Engineer: The target is a PTS EIIA type-4 domain-containing protein from Loigolactobacillus rennini, possibly a single domain of it: MIAGDNQSMTCIELLSDGVGSFREKLKKYFRNNDSVLALADVKGGTPYNEVLQYYLQSPGYIRLVSGLNLPMLLEVGTKLDQLEHLQDACELAKTSGKNGVEVAIDESNFKNDIEF

The starting design is a 75-residue minibinder: GEEEEEEEAEELRRFLENLDRLERVERRARELGLILVIIIGNMLVVSRPEEGISEGIRRAVERLERRLRRRRRAQ

Computed backbone of the complex, before any changes:
Amino acid sequence: MIAGDNQSMTCIELLSDGVGSFREKLKKYFRNNDSVLALADVKGGTPYNEVLQYYLQSPGYIRLVSGLNLPMLLEVGTKLDQLEHLQDACELAKTSGKNGVEVAIDESNFKNDIEF
Amino acid sequence: GEEEEEEEAEELRRFLENLDRLERVERRARELGLILVIIIGNMLVVSRPEEGISEGIRRAVERLERRLRRRRRAQ
Repeated sequence: MIAGDNQSMTCIELLSDGVGSFREKLKKYFRNNDSVLALADVKGGTPYNEVLQYYLQSPGYIRLVSGLNLPMLLEVGTKLDQLEHLQDACELAKTSGKNGVEVAIDESNFKNDIEF
Repeated sequence: GEEEEEEEAEELRRFLENLDRLERVERRARELGLILVIIIGNMLVVSRPEEGISEGIRRAVERLERRLRRRRRAQ
């Protein structure tokens, strides 16, 4: 029952049993040829790198974006059904994530600001 | 480690608090065959065709919270 195994999976964790187990679960989840947008908190962690390796083997089915924050998740999540191409979703994630980073008080016009 | 799992749970919990804004849209996106997945720390939160990322986040939080409670009781 191949379909049953994929549909029972709820999360894939990197645990003390190592990256091999994580990698096999990742392959099992992604083999259904779905278009996947993966949003990662940080670049370069082991789960990020394993998804990146999979993407390099199958670039038409996956896009991977780092820097996940709440604005990125919400903007992408609320607009997914309006996007026709995976690359457009990727670009939306990038833009919305960047726009979600703010300075609480804009003091750019401070002429007597403290110099470092 | 335990501190990293606490941070993972906190981040996912913040996302969980905003799930009502996602639920309706996610159901439609799944019908179009586009899957959203998030990676927080050592956890890849997956979506299923029937459920979407919102349910995945809820389950991930429950899993981490259960494990953290179990650990605190064992100490």

Where do they meet?

Analyst: The binder's first strand pairs with the target's S35 to D41, and its second with the target's T10 to I12. Its first helix lies along the target's L68 to D81, while its second offers arginines to the target's E13. All structures here are modeled, so every effect on binding is a prediction rather than a measurement.

Engineer: Call the best design so far the template, and build each mutant on it. Is I40L+R48I an improvement or a regression?

Analyst: A large predicted regression, with no reliable bound structure. In the template, binder I40 only grazes the target's D41 and L68, and binder R48 its Q7, M9 and T10. Such light contacts don't explain the loss, and the substitutions can't be separated here.

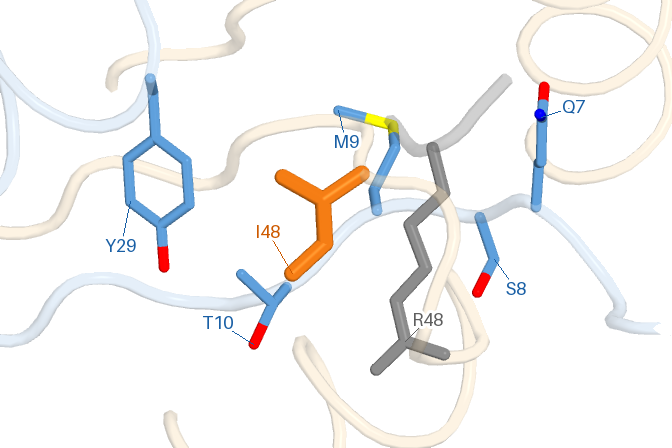
R48I near target Q7, M9 and T10, with the old side chain gray, the new one orange and target residues blue. Dashes in these pictures mark polar contacts in a single prediction; the text follows the consensus of the predictions, so the two can differ.

Engineer: If we swap in R28A, does the binder hold on any differently?

Analyst: Yes, it is predicted to lose some hold. R28, in the first helix, packs against the target's D81 and forms a salt bridge with it. Alanine touches the target's L80 instead, which probably doesn't repay the lost charge pair.

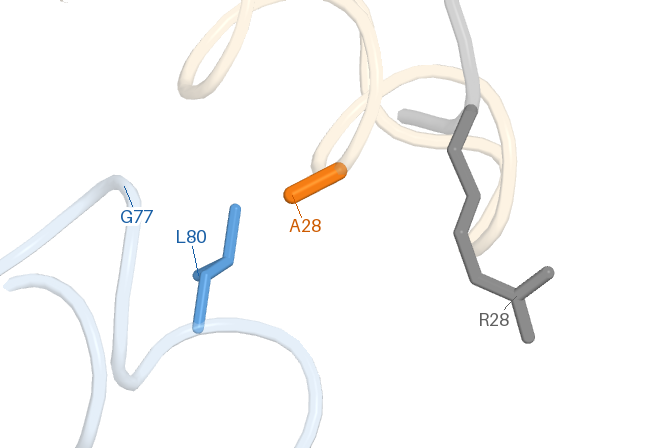
R28A near target G77 and L80, with the old binder laid onto the new pose.

Engineer: Is the binder improved by N42Q?

Analyst: It appears not; predicted binding worsens sharply, and the binder's placement becomes uncertain. N42 sits in the turn between the strands, packing on the target's L14 and hydrogen-bonding to it backbone to backbone. Glutamine keeps the amide but is longer, and may suit a tight turn less well.

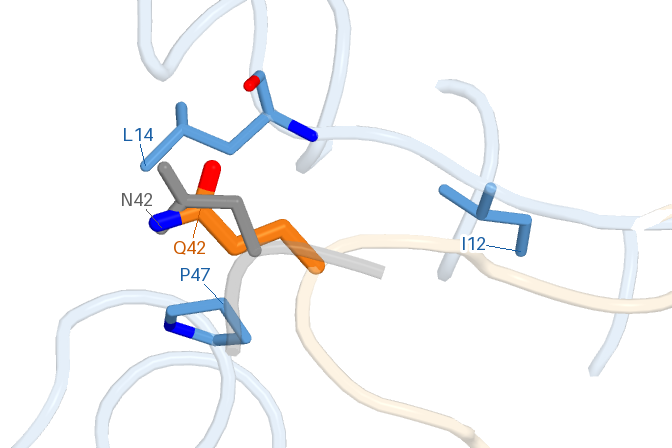
N42Q laid onto the template's pose, near target I12, L14 and P47.

Engineer: What happens to affinity with R28E+R63W?

Analyst: Predicted affinity falls steeply. Binder E28 puts a negative charge beside the target's D81, where there was a salt bridge. In the second helix, W63 scarcely reaches the target's E13, which R63 paired with, and binder R67 loses its bridge to E13 too. Both acidic sites are plausibly involved, in unknown shares.

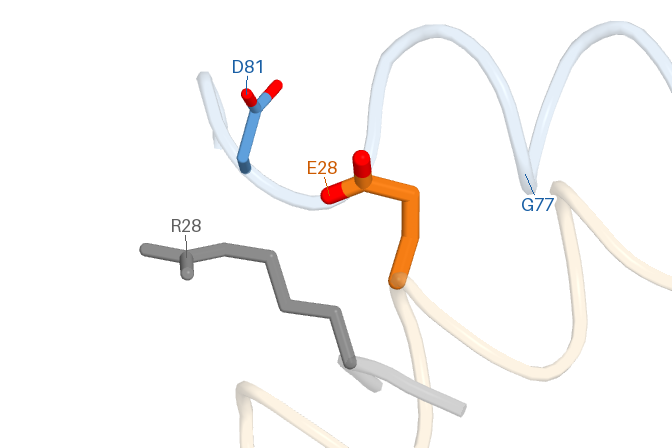
R28E near target G77 and D81, with the old binder laid onto the new pose.

Engineer: Does R67S damage the interface?

Analyst: Yes, binding likely suffers in the model. Serine is short and neutral, so the salt bridge from binder R67 to the target's E13 gives way to no lasting contact. That suggests R67 contributes even with R63 nearby.

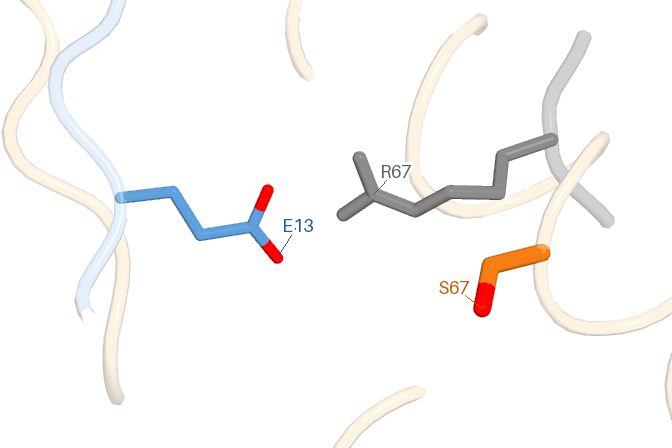
R67S near target E13.

Engineer: Is R21M+N42L a step forward or back?

Analyst: A long step back in predicted binding, leaving no trustworthy complex. Binder R21, in the first helix, only brushes the target's T78, whereas N42 holds the turn against the target's L14. Given N42Q, a bulkier residue in the turn is the likelier cause, though this mutant doesn't isolate it.

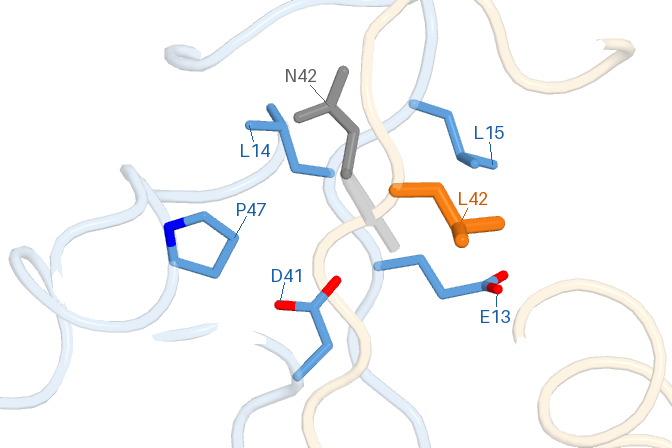
N42L near target E13, L14, L15, D41 and P47.

Engineer: With I40K, does the grip change?

Analyst: Yes, the predicted grip weakens greatly, and no dependable pose emerges. I40 ends the binder's first strand, and its faint contacts with the target's D41 and L68 don't account for that. Isoleucine's branching favors strand geometry, so it may be supporting the binder's own shape.

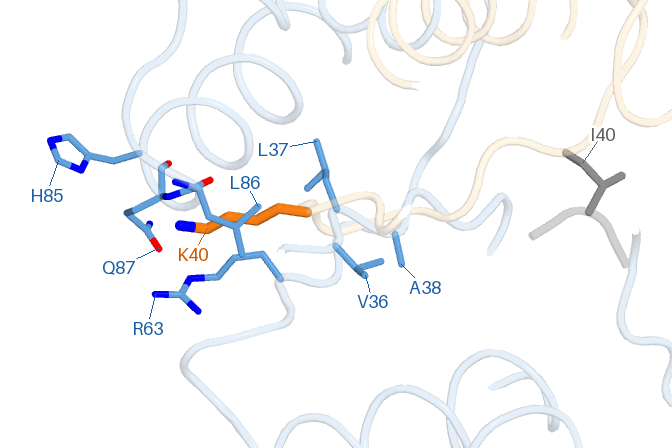
I40K laid onto the template's pose, with target V36, L37, A38 and L86.

Engineer: Does L34P+R48M improve the binder?

Analyst: It appears not; modeled binding is much worse, without a credible pose. Binder L34, just before the first strand, packs on the target's S35 and L80. Proline could disturb that packing and the entry into the strand. Methionine also removes the charge from the lightly touching R48, so the blame stays undivided.

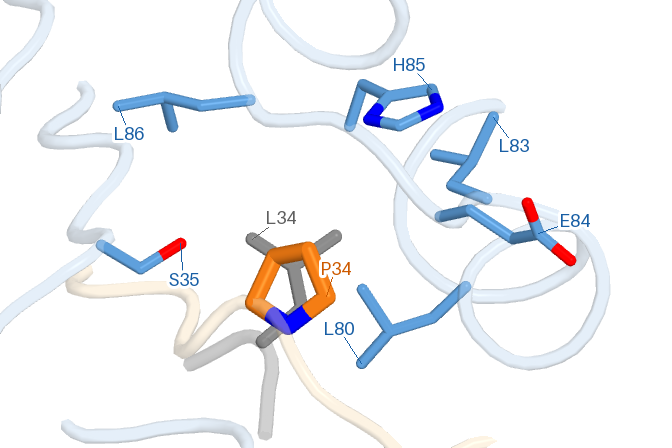
L34P near target S35, L80, L83 and L86.

Engineer: What does V46Y do to affinity?

Analyst: Computed affinity drops heavily, and the binder finds no convincing position. V46, in the second strand, makes a backbone hydrogen bond with the target's T10 and packs on its T10 and Y29. A tyrosine ring is probably too large for that space and could push the paired backbones apart.

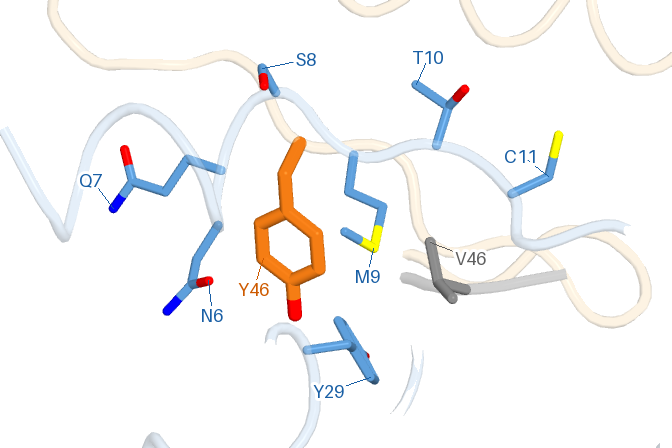
V46Y laid onto the template's pose, near target M9, T10, C11 and Y29.

Engineer: Would I40H harm the interface?

Analyst: Yes, predicted binding suffers badly, again with an unresolved pose. Histidine, like lysine and leucine, lacks isoleucine's branch next to the backbone. That fits a structural role for binder I40, though its sparse target contacts can't confirm one.

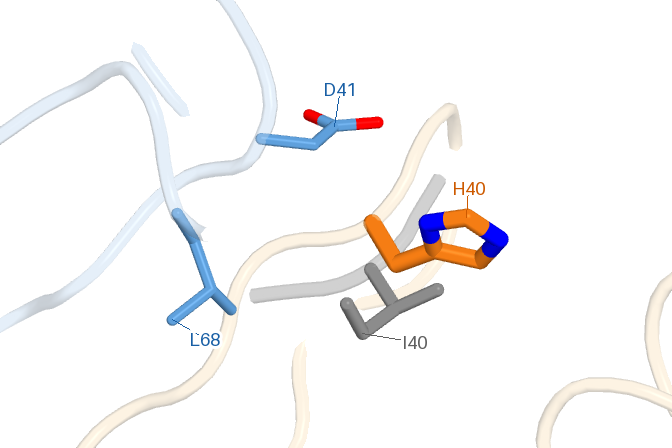
I40H near target D41 and L68.

Engineer: Does N18Q+V45S rank above or below the template?

Analyst: Far below in predicted binding, with no reliable docking. Binder N18, in the first helix, packs on the target's L70 and L74, while V45 hardly meets its T10. Glutamine might crowd the leucines, or serine might destabilize the second strand; the contacts don't decide it.

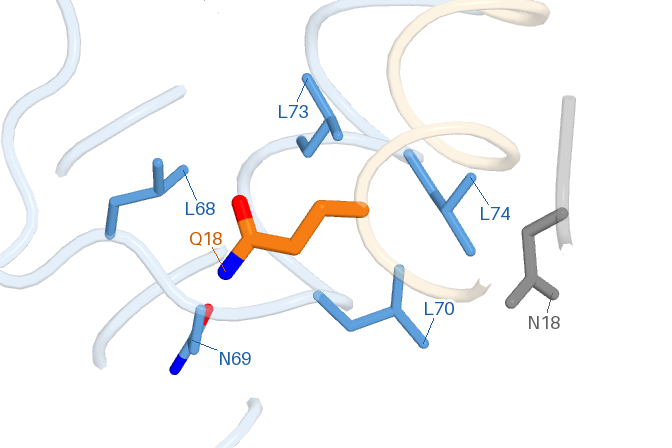
N18Q laid onto the template's pose, near target L70, L73 and L74.

Engineer: If we swap in I39L+N42D, does the hold differ?

Analyst: Yes, the modeled hold loosens. The binder's new leucine keeps the backbone bonds to the target's L39 and D41 and the packing on its A40, P47 and V51. Binder D42 keeps the backbone bond to the target's L14 but packs on L15 instead, and binder E8 comes near the like-charged target D41. Either substitution could be costly. Still, the pose survives, perhaps because aspartate matches asparagine's size.

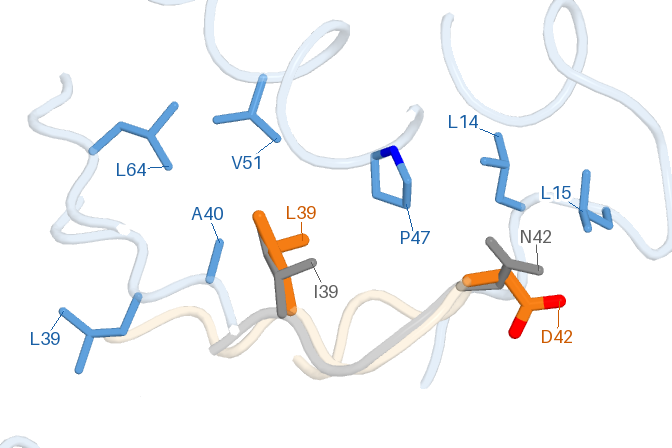
I39L+N42D near target L14, L15, A40, P47 and V51.

Engineer: Is the design any better with I39V+R48I?

Analyst: It appears not; predicted binding worsens. The shorter binder V39 keeps its backbone bonds but no longer reaches the target's V51, a possible cost. Binder I48 packs on the target's M9 and T10. Since this mutant docks, R48I alone probably doesn't explain the collapse of I40L+R48I.

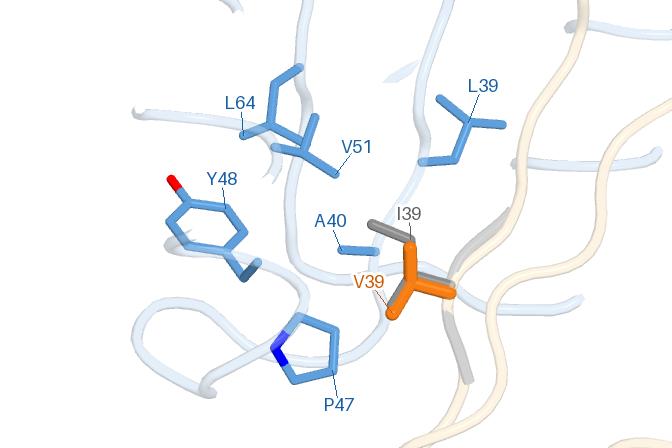
I39V near target A40, P47 and V51.

Engineer: What happens to affinity when I35E is introduced?

Analyst: Predicted affinity rises, and this mutant becomes the template. Binder position 35 keeps its backbone bonds to the target's S35 and L37, while its side chain moves from the target's D34 and V36 to N33. Glutamate may suit this polar edge better, although no salt bridge appears. The first helix's contacts also change: binder R24 meets the target's G77, and V25 trades the target's T78 for L73 and V76.

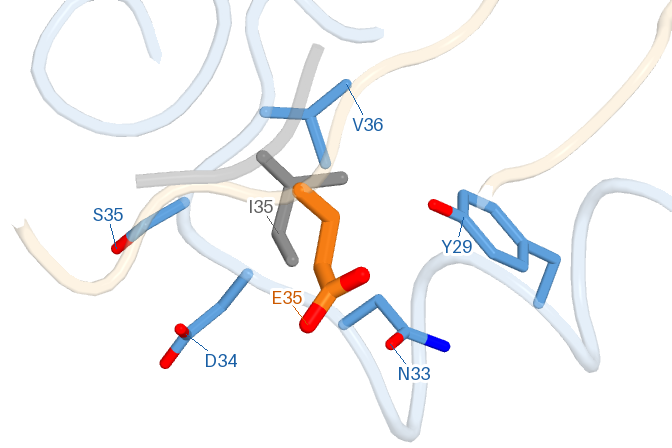
I35E near target N33, D34, S35 and V36.

Engineer: Does R48Y+G56Q damage the interface?

Analyst: Yes, binding is predicted to suffer severely, with no clear pose, so only I35E carries forward. In this template, binder R48 packs on the target's T10, and G56, in the second helix, just skims it. An aromatic ring and a side chain where glycine had none could each crowd that spot.

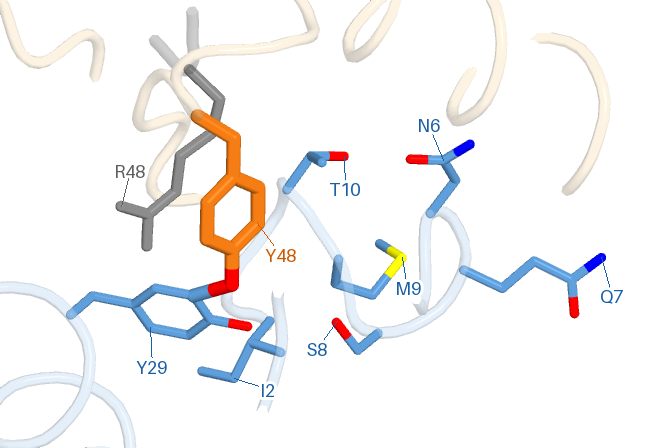
R48Y near target Q7, S8, M9 and T10.

Engineer: Is R28A+L32R an improvement or a regression?

Analyst: A predicted improvement, and both substitutions join I35E in the template. Binder A28 gives up the salt bridge to the target's D81 and a hydrogen bond to its G77 backbone, but still packs on its L80. Binder L32 only packed on that L80; R32 packs on the target's D81 and hydrogen-bonds to the backbone of its L80, D81 and L83.

Arginine suits the exposed carbonyls at a helix's end, and alanine may make room for it. R28A alone hurt the starting design, but L32R is never tested alone, so the credit belongs to the pair.

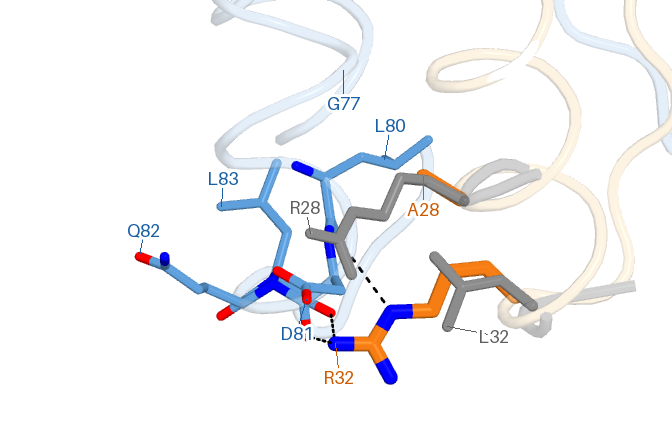
R28A+L32R near target G77, L80, D81 and L83.

Engineer: On this template, does I40K change the hold?

Analyst: Yes, the predicted hold largely fails, with no dependable pose, and the template stays. Binder I40 still has only glancing contact with the target's D41 and L68. The gains elsewhere don't make lysine tolerable, again suggesting a structural role.

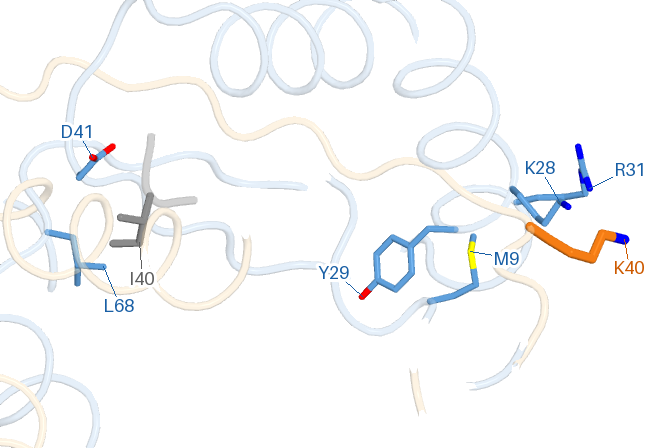
I40K laid onto the template's pose, with target D41 and L68.

Engineer: Which design comes out best overall?

Analyst: R28A+L32R+I35E, predicted to bind far better than the start, with a confidently modeled interface: GEEEEEEEAEELRRFLENLDRLERVERAARERGLELVIIIGNMLVVSRPEEGISEGIRRAVERLERRLRRRRRAQ

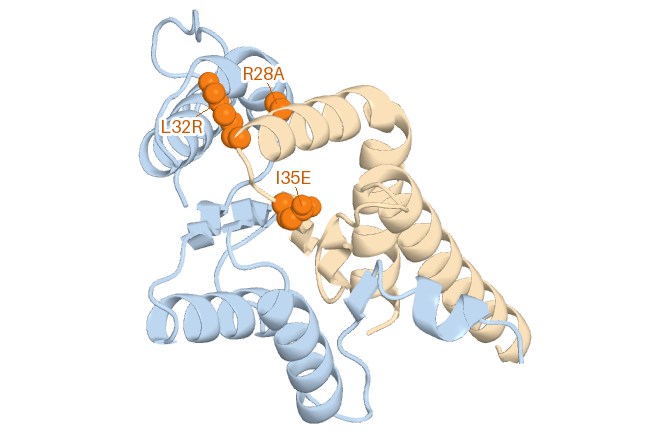
The final complex, with the target pale blue, the binder pale orange and the side chains changed from the start as orange spheres.

Engineer: So what does this target want from a binder?

Analyst: The predictions favor backbone pairing along both of its strands, supported by compact hydrophobic side chains. On the binder, that means isoleucine at 39 to reach the target's V51, valine at 46 against its T10 and Y29, and asparagine in the turn at 42. Isoleucine is also favored at binder position 40, despite its little contact, and glutamate at 35 on the polar edge.

The target's L68, L73 and V76 are covered by binder F15, L22 and V25, though no mutant tests those. Arginines are favored at binder positions 63 and 67 for the target's E13, and at 32, together with alanine at 28, for the helix end around its D81.

The predictions argue against a larger residue at binder position 42, a ring at 46, replacing I40, or removing an arginine from the target's E13 or D81 without compensation. Glutamate at 28, proline at 34 and extra bulk at 48 and 56 also look risky, though each is seen only in combination.